# Side-chain substitutions in a nanobody against a YafY family regulator

An arginine on one of the target's strands, paired with two binder aspartates, distinguished this site on a YafY family transcriptional regulator from Alphaproteobacteria. All structures and binding effects were evaluated computationally, and none was measured.

Target sequence (possibly a single domain): MPLRRADRLFDILRLLRAAPGPVTAGELAEALEVTPRTIYRDMAALQGRRIPIEGAAGIGYVLRRGFDLPPLMFTEDEAEAIAVAMRLLARTGDTGLQKAADGVLSKLTLVVPDLLHGTLTSAVVYVSKAGAPVPEQRDLPSTVRHAIRGTRKMRIAYQDGEGTRTLRVIQPFAVEYYVEATLVCAWCELRNDIRHFRTDRIVAAEVLDETFAMPEAVIAEWAAAHDDR

Starting nanobody (VHH): QVQLQESGGGLVQAGGSLRLSCTTSGLTSRINDLSWFRQAPGEEREFVGAIGFRRGSTDYADSVKGRFTISRDNAKNTFYLQMNSLKTEDTAVYYCAALTYDGSYRASDYDYWGQGTQVTVSS

Predicted complex (target, then binder):
């Protein structure tokens, strides 16, 4: 039974990955029960998709090391979007997300074709940190994200613009990232309302053992008012 | 990006009532509360009261509790200050204001301001 072309292309990559050295078109044709002419066409298609196969028809083909099957098939624009997004995290004041972004880029560079490495590391994409928010406590953004994930209350000491502090018990449900500010969105038990707290004004924070249940309708109403339109 | 405009000020006798209005327009998605402040001649702006933008919770300065009430009409993008039992010390320019981030009820925390409306309470 002849292989469908999509299945055959993946089997070519599997055979090249498993081989100890170059594999000829004749060897691939025999293994996949097609003609060598079919293999030449398939190689052109794979190379046209920027899969890093080295070699030629009479010499043999080698898949460059570090490329796993099936390949992630990003366009150049998609790779650029990832690179821009990861660099934009430098503006969040969330060092935990910044470290995670470095990890994402490192992992992608290991598993995507070499032709995308320049796009992922491109110097032509620059993100200024000017005016970016800096949280008062280094670990605060990560602590907030964990409290949200676990639906845990927090006790915070919140400082207004003139330095006056208040103690709040909050039920955090979201983080908002703006150019000039990072906000913790929470029900505030002092104000009995949904409030947005600047991370650079939270001078102390503690995750409490108490959990909360925010009604889905309240969160949905809040989200609808925050849609960017 | 938020515009605020007060109306309804004027002259009223002590013991009387007056209702101020504040219309809001523009990008309101980040507003935490809508508040009234007042400023008498030679004094700093003083907090009068606030209404939470999402759930309508209210809070008032001690000097006006029981006499002033804040309400809101979402359909008209308008909130109100109903002032009852007015005293001569309530004479001031009244401002509406919007707070985008949580804070204390200090004027320095408020990002957007109306132009103000004069309230004069005569004895």
């Amino acid at each position: 039974m002849p292989l469908r072309r999509a299945d055959r292309l993946f089997d070519i990559l599997r055979l090249l990955r498993a081989a100890p050295g170059p594999v000829t078109a004749g060897e691939l044709a025999e293994a996949l029960e097609v003609t060598p002419r079919t293999i030449y066409r398939d190689m052109a298609a794979l190379q046209g998709r920027r899969i890093p196969i080295e070699g030629a028809a009479g010499i043999g083909y080698v898949l460059r090391r570090g490329f796993d099957l099936p390949p992630l098939m990003f366009t150049e624009d998609e790779a650029e979007a990832i690179a821009v997004a990861m660099r934009l995290l430098a503006r969040t004041g969330d060092t935990g997300l910044q470290k995670a972004a470095d990890g994402v880029l490192s992992k992608l560079t290991l598993v995507v074709p070499d032709l995308l490495h320049g796009t992922l590391t491109s110097a032509v994409v620059y993100v200024s940190k000017a005016g970016a928010p800096v949280p008062e406590q280094r670990d605060l953004p990560s602590t907030v994200r964990h409290a949200i994930r676990g639906t845990r209350k927090m006790r915070i000491a919140y400082q207004d613009g003139e330095g006056t502090r208040t103690l709040r018990v909050i039920q955090p449900f979201a983080v908002e990232y703006y150019v000039e500010a990072t906000l913790v969105c929470a029900w505030c038990e002092l104000r009995n309302d949904i409030r947005h707290f600047r991370t650079d004004r939270i001078v102390a924070a503690e995750v409490l053992d108490e959990t909360f249940a925010m009604p889905e309708a309240v969160i949905a109403e809040w989200a609808a008012a925050h849609d960017d339109r | 990006q938020v515009q605020l405009q007060e109306s309804g000020g004027g002259l009223v006798q002590a013991g009387g009532s007056l209702r101020l209005s504040c219309t809001t327009s523009g990008l309101t998605s980040r507003i935490n509360d809508l508040s009234w402040f007042r400023q008498a001649p030679g004094e700093e702006r003083e907090f009068v009261g606030a209404i939470g933008f999402r759930r309508g919770s209210t809070d008032y300065a001690d000097s006006v509790k029981g006499r002033f009430t804040i309400s809101r009409d979402n359909a008209k993008n308008t909130f109100y200050l109903q002032m009852n039992s007015l005293k001569t010390e309530d004479t001031a320019v009244y401002y509406c204001a919007a707070l985008t981030y949580d804070g204390s009820y200090r004027a320095s925390d408020y990002d957007y301001w109306g132009q103000g409306t004069q309230v004069t309470v005569s004895s």

Numbering is sequential along each chain. The arginine, target R195, formed salt bridges with binder D33 in CDR1 and D102 in CDR3. Each mutant was built on and compared with the current lead, the best design up to that point.

## G to R at position 103

This mutant was predicted to bind less tightly than the starting design. The backbone of G103, in CDR3, had hydrogen-bonded to target R191. The mutant could not be placed reliably, but a long, positive side chain may fit poorly near target R191 and R201.

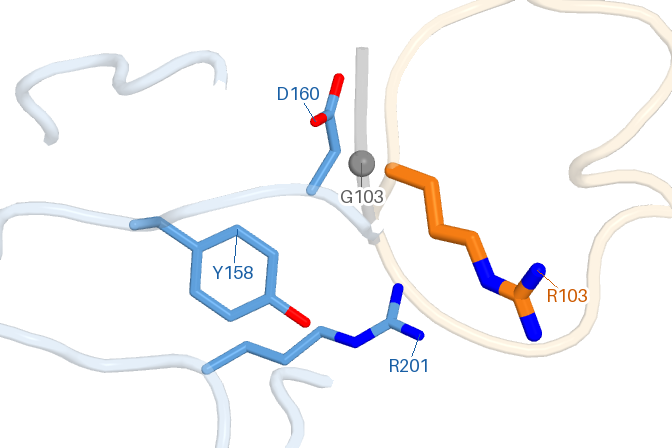
G to R at position 103, with the old side chain gray, the new one orange, and target Y158, D160 and R201 blue. Dashes in these pictures mark polar contacts in a single prediction; a bond that most other predictions lack is treated as absent in the text.

## S to T at position 108

According to the structural model, this substitution left binding essentially unaffected, and it was not kept. Both CDR3 residues packed against and hydrogen-bonded to target E162, consistent with threonine preserving the hydroxyl group.

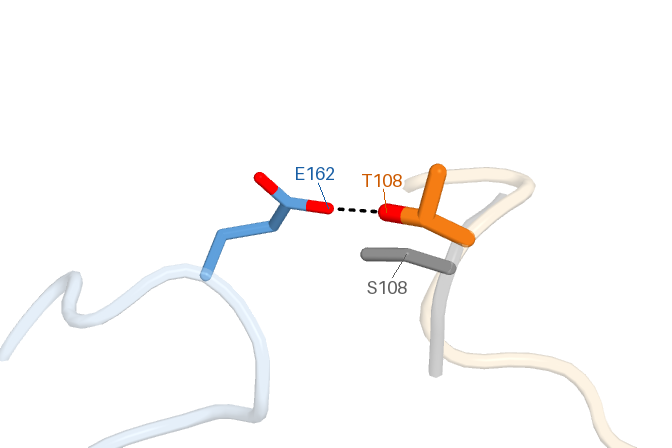
S to T at position 108, beside target E162.

## D to T at position 102 and R to N at position 106

Predicted binding went down for this CDR3 pair. Binder D102 had formed salt bridges with target R168 and R195, packed against Y158 and F197, and made backbone hydrogen bonds to Y158 and H196. Binder R106 had paired with target D160 and E162. No reliable pose emerged. Lost charge pairing is a plausible cause, although neither substitution was isolated.

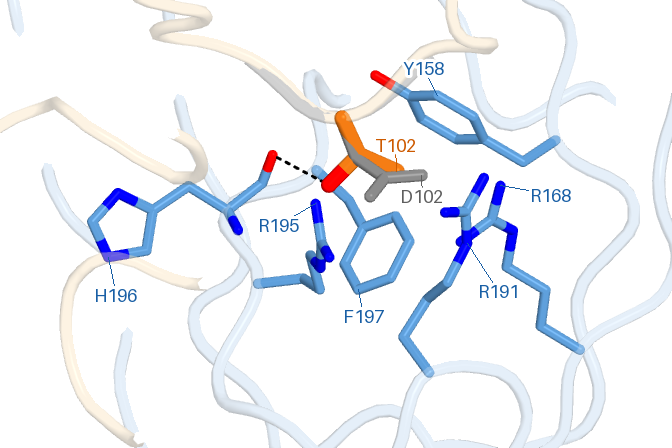
D to T at position 102, among target Y158, R168, R195, H196 and F197.

## L to Y at position 99 and G to L at position 103

With both substitutions applied, modelled binding was greatly reduced. In CDR3, L99 had only grazed target R195, while the G103 backbone had bonded to target R191. Two larger side chains may have crowded the loop, but the mutant's placement was too uncertain to tell.

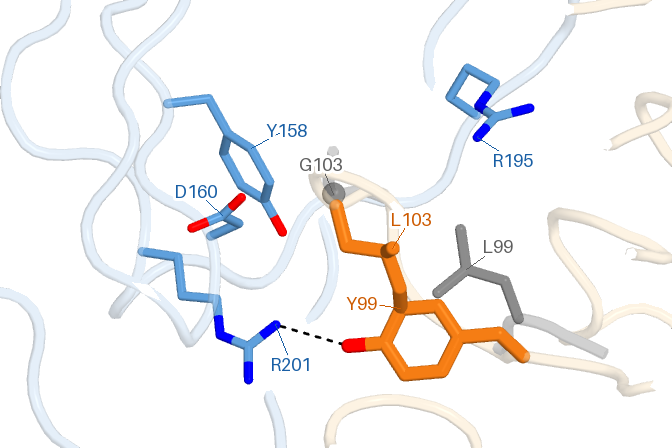
L to Y at position 99 and G to L at position 103, near target Y158, D160, R195 and R201.

## N to Y at position 32 and S to L at position 57

In this mutant, predicted recognition of the target was poorer. N32 in CDR1 had lain against target R195 and H196, hydrogen-bonding to the latter's backbone. S57 in CDR2 had bonded to target D193 and the R191 backbone. Bulkier residues probably could not reproduce these short polar contacts, though no dependable pose was obtained.

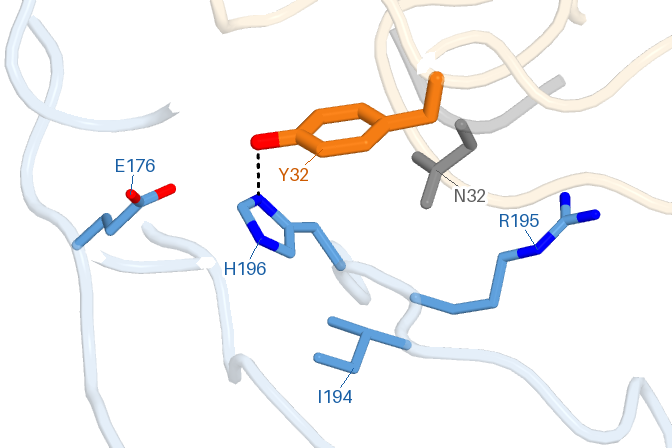
N to Y at position 32, near target E176, I194, R195 and H196.

## G to S at position 103

The serine mutant was predicted to bind more tightly and became the current lead. Its backbone kept the hydrogen bond to target R191, while binder S108 and D109 lost theirs to target E162 and G161, respectively. The contacts therefore did not explain the gain. A small polar side chain may suit a space that arginine or leucine would overfill.

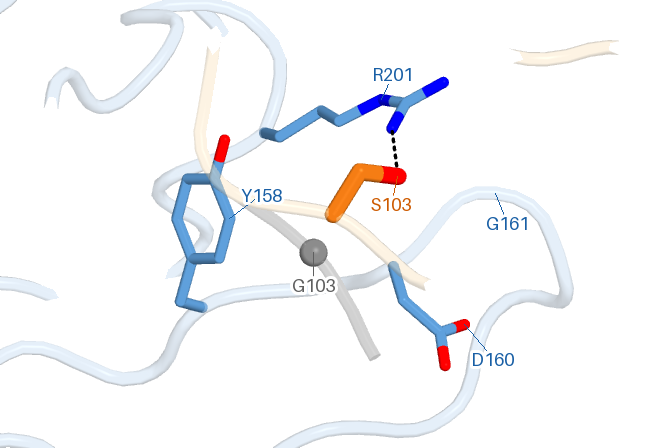
G to S at position 103, near target Y158, D160, G161 and R201.

## D to E at position 109

In the model, this CDR3 substitution increased binding, and it joined S103 in the current lead. Glutamate retained the salt bridge with target R201, packed against D160 and restored the hydrogen bond to the G161 backbone. Its extra reach apparently outweighed the cost of approaching the like charge of D160.

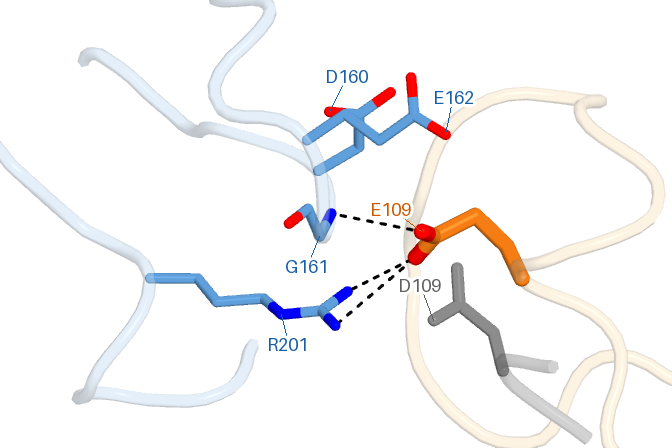
D to E at position 109, near target D160, G161, E162 and R201.

## R to A at position 30 and R to M at position 106

Computed binding fell for this pair. R30 in CDR1 had packed against target Y178 and paired with E180, whereas alanine made only a backbone hydrogen bond to H196. Binder M106 still touched target E162 but lacked arginine's salt bridges to D160 and E162 and its hydrogen bond to T164. Losing positive charge at either acidic patch could have contributed.

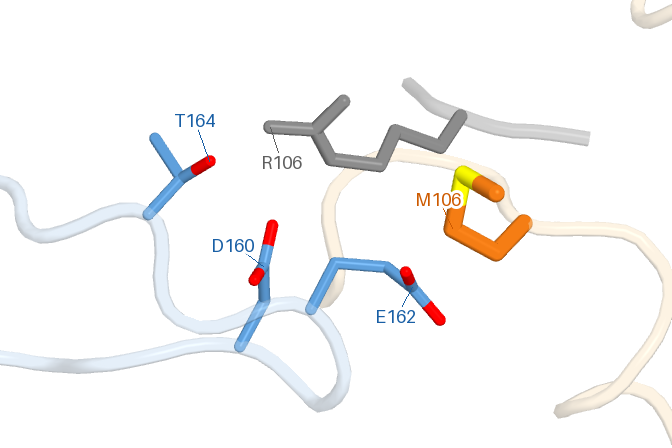
R to M at position 106, near target D160, E162 and T164.

## R to L at position 55

With leucine at this CDR2 position, predicted binding was roughly maintained, and the current lead stood. Leucine preserved packing against target W187 and D193 and the backbone bond to D193, but gave up contact with I194 and the salt bridge to E221. That bridge therefore seemed to contribute little.

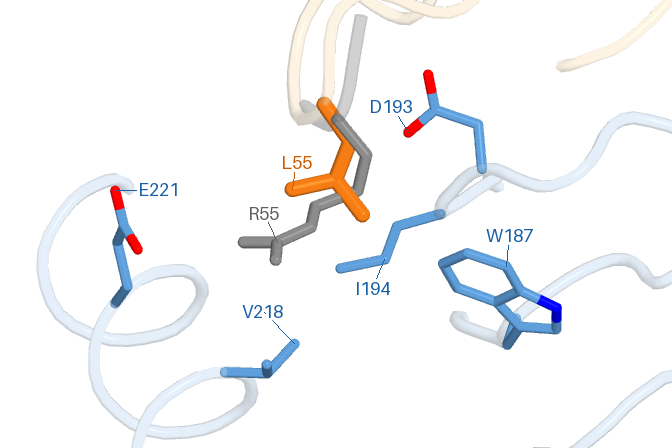
R to L at position 55, near target W187, D193, I194 and E221.

## Y to Q at position 101

Modelled recognition was poorer in this CDR3 mutant. Tyrosine had rested against target L183 and R198, but glutamine retained only R198, and neighboring binder D102 lost its packing against target Y158. A flexible amide was probably a poor replacement for the broad ring.

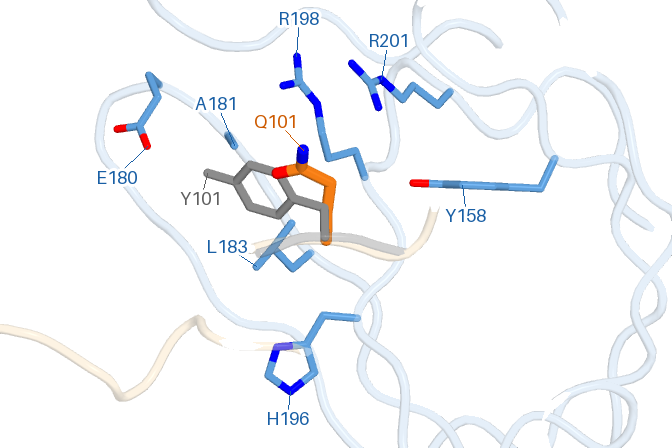
Y to Q at position 101, near target Y158, L183 and R198.

## Y to D at position 105

The aspartate mutant was expected to bind less tightly than the current lead. Y105 in CDR3 had both packed against and hydrogen-bonded to target R191, whereas aspartate made no persistent contact. Despite its complementary charge, it may have been too short to engage the arginine.

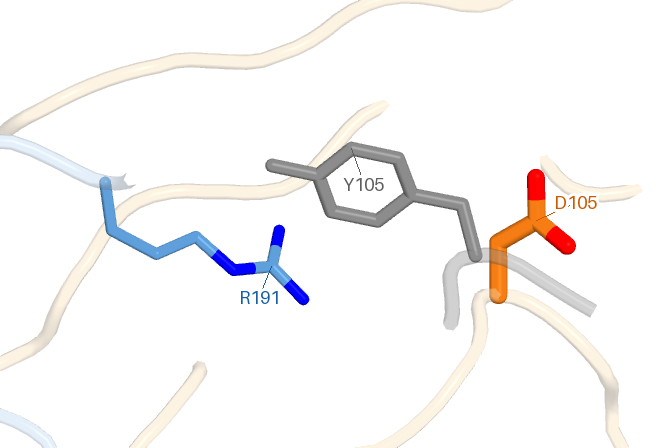
Y to D at position 105, beside target R191.

## T to I at position 28 and S to G at position 29

According to the model, these CDR1 substitutions increased binding, and both were carried forward. T28 had made no stable contact, and isoleucine only brushed target A225 and D228. Where S29 had touched the target lightly, the glycine backbone hydrogen-bonded to target H226 and the A225 backbone. Glycine's flexibility may have let the loop settle against this helix, but the two contributions were not separated.

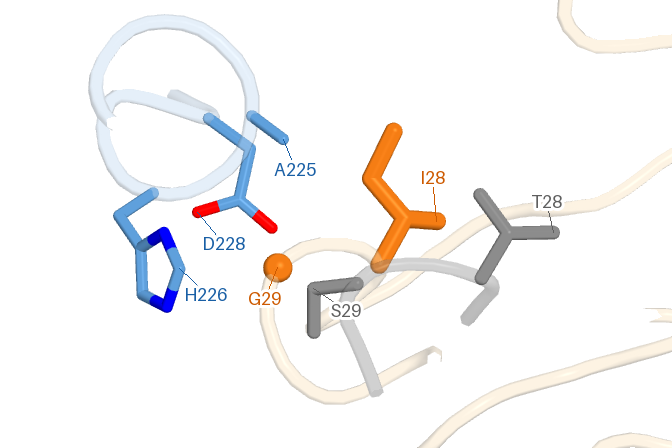
T to I at position 28 and S to G at position 29, near target A225, H226 and D228.

## G to A at position 26

The prediction for this substitution was weaker binding. G26 in CDR1 had only skimmed target D228, and alanine made no lasting contact. So small a difference did not explain the result, although the loop may need a backbone conformation that favors glycine.

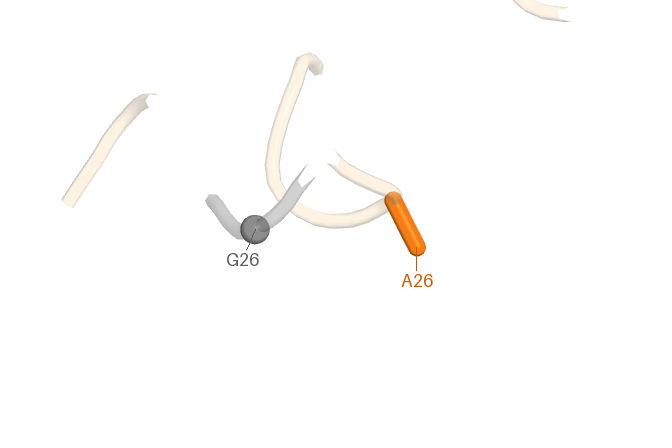
G to A at position 26, with the old binder laid onto the new pose and no target residue close enough to draw.

## D to N at position 33

With asparagine in place, computed binding was about the same, and the current lead kept D33. The salt bridge to target R195 dwindled to a marginal contact, while binder G56 and S57 gained hydrogen bonds to target D193. Either the bridge mattered little or these bonds compensated.

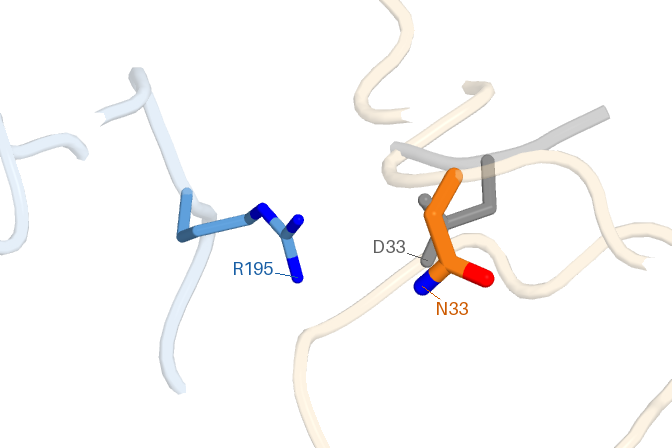
D to N at position 33, beside target R195.

## D to Y at position 33 and Y to A at position 101

In this mutant, predicted recognition was far poorer. Binder Y33 packed against target R195 in place of the salt bridge. Binder A101 touched target H196 and R198 but lacked the hydrogen bond that tyrosine made to R198 in the current lead. Because neutralizing position 33 had been tolerated, added bulk there, loss of the ring at 101, or both were likelier causes than charge alone.

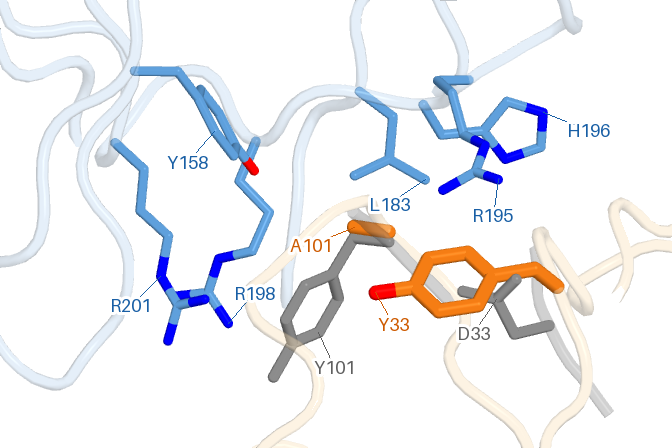
D to Y at position 33 and Y to A at position 101, near target R195, H196 and R198.

## Y to T at position 101

The threonine mutant was predicted to bind less tightly. It packed against target L183 and R198 without tyrosine's hydrogen bond to R198, and binder S103 lost a hydrogen bond to target R201. Together with the glutamine result, this suggested that simply touching the surface could not replace a large aromatic side chain.

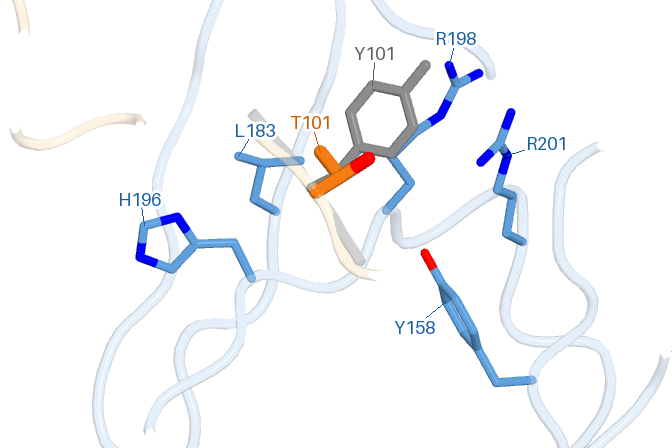
Y to T at position 101, near target L183, R198 and R201.

## G to L at position 29 and R to I at position 30

In the model, this CDR1 pair sharply decreased binding. Leucine packed against target A225 and R229 but lost glycine's backbone bonds to A225 and H226. Isoleucine stayed against target Y178 without the salt bridge to E180. Hydrophobic contact apparently could not replace these polar interactions, though neither substitution was tested alone.

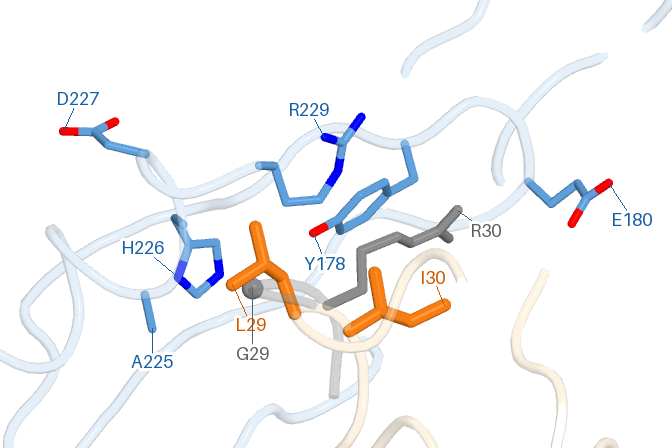
G to L at position 29 and R to I at position 30, near target Y178, E180, A225, H226 and R229.

## The final design

The best design combined T to I at position 28, S to G at position 29, G to S at position 103 and D to E at position 109. It was predicted to bind far better than the starting nanobody, through a confidently modelled interface.

Final sequence: QVQLQESGGGLVQAGGSLRLSCTTSGLIGRINDLSWFRQAPGEEREFVGAIGFRRGSTDYADSVKGRFTISRDNAKNTFYLQMNSLKTEDTAVYYCAALTYDSSYRASEYDYWGQGTQVTVSS

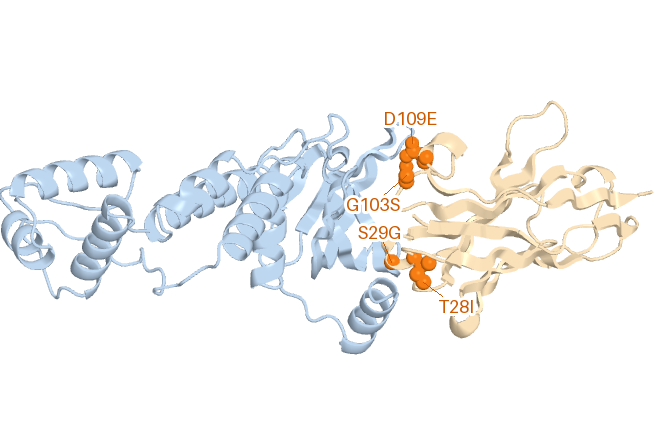
The final complex, with the target pale blue, the binder pale orange and side chains that differ from the start as orange spheres.

## What the predictions favored

CDR3 carried much of the modelled interface. The predictions favored tyrosines at 101 and 105 against target R198 and R191, a small serine at 103, and glutamate at 109 opposite target R201. They also supported keeping binder D102 among the target's arginines and R106 beside target E162, although these were changed only in double mutants.

In CDR1, the favored arrangement had glycine at 26 and the I28 and G29 pair beside the target helix. Paired substitutions also argued for keeping R30 opposite target E180, and small polar residues at 32 and at 57 in CDR2. Asparagine at 33, leucine at 55 and threonine at 108 were tolerated without benefit.

The predictions disfavored bulk at 103, smaller nonaromatic residues at 101 or 105, alanine at 26, and combinations that removed the arginines at 30 or 106.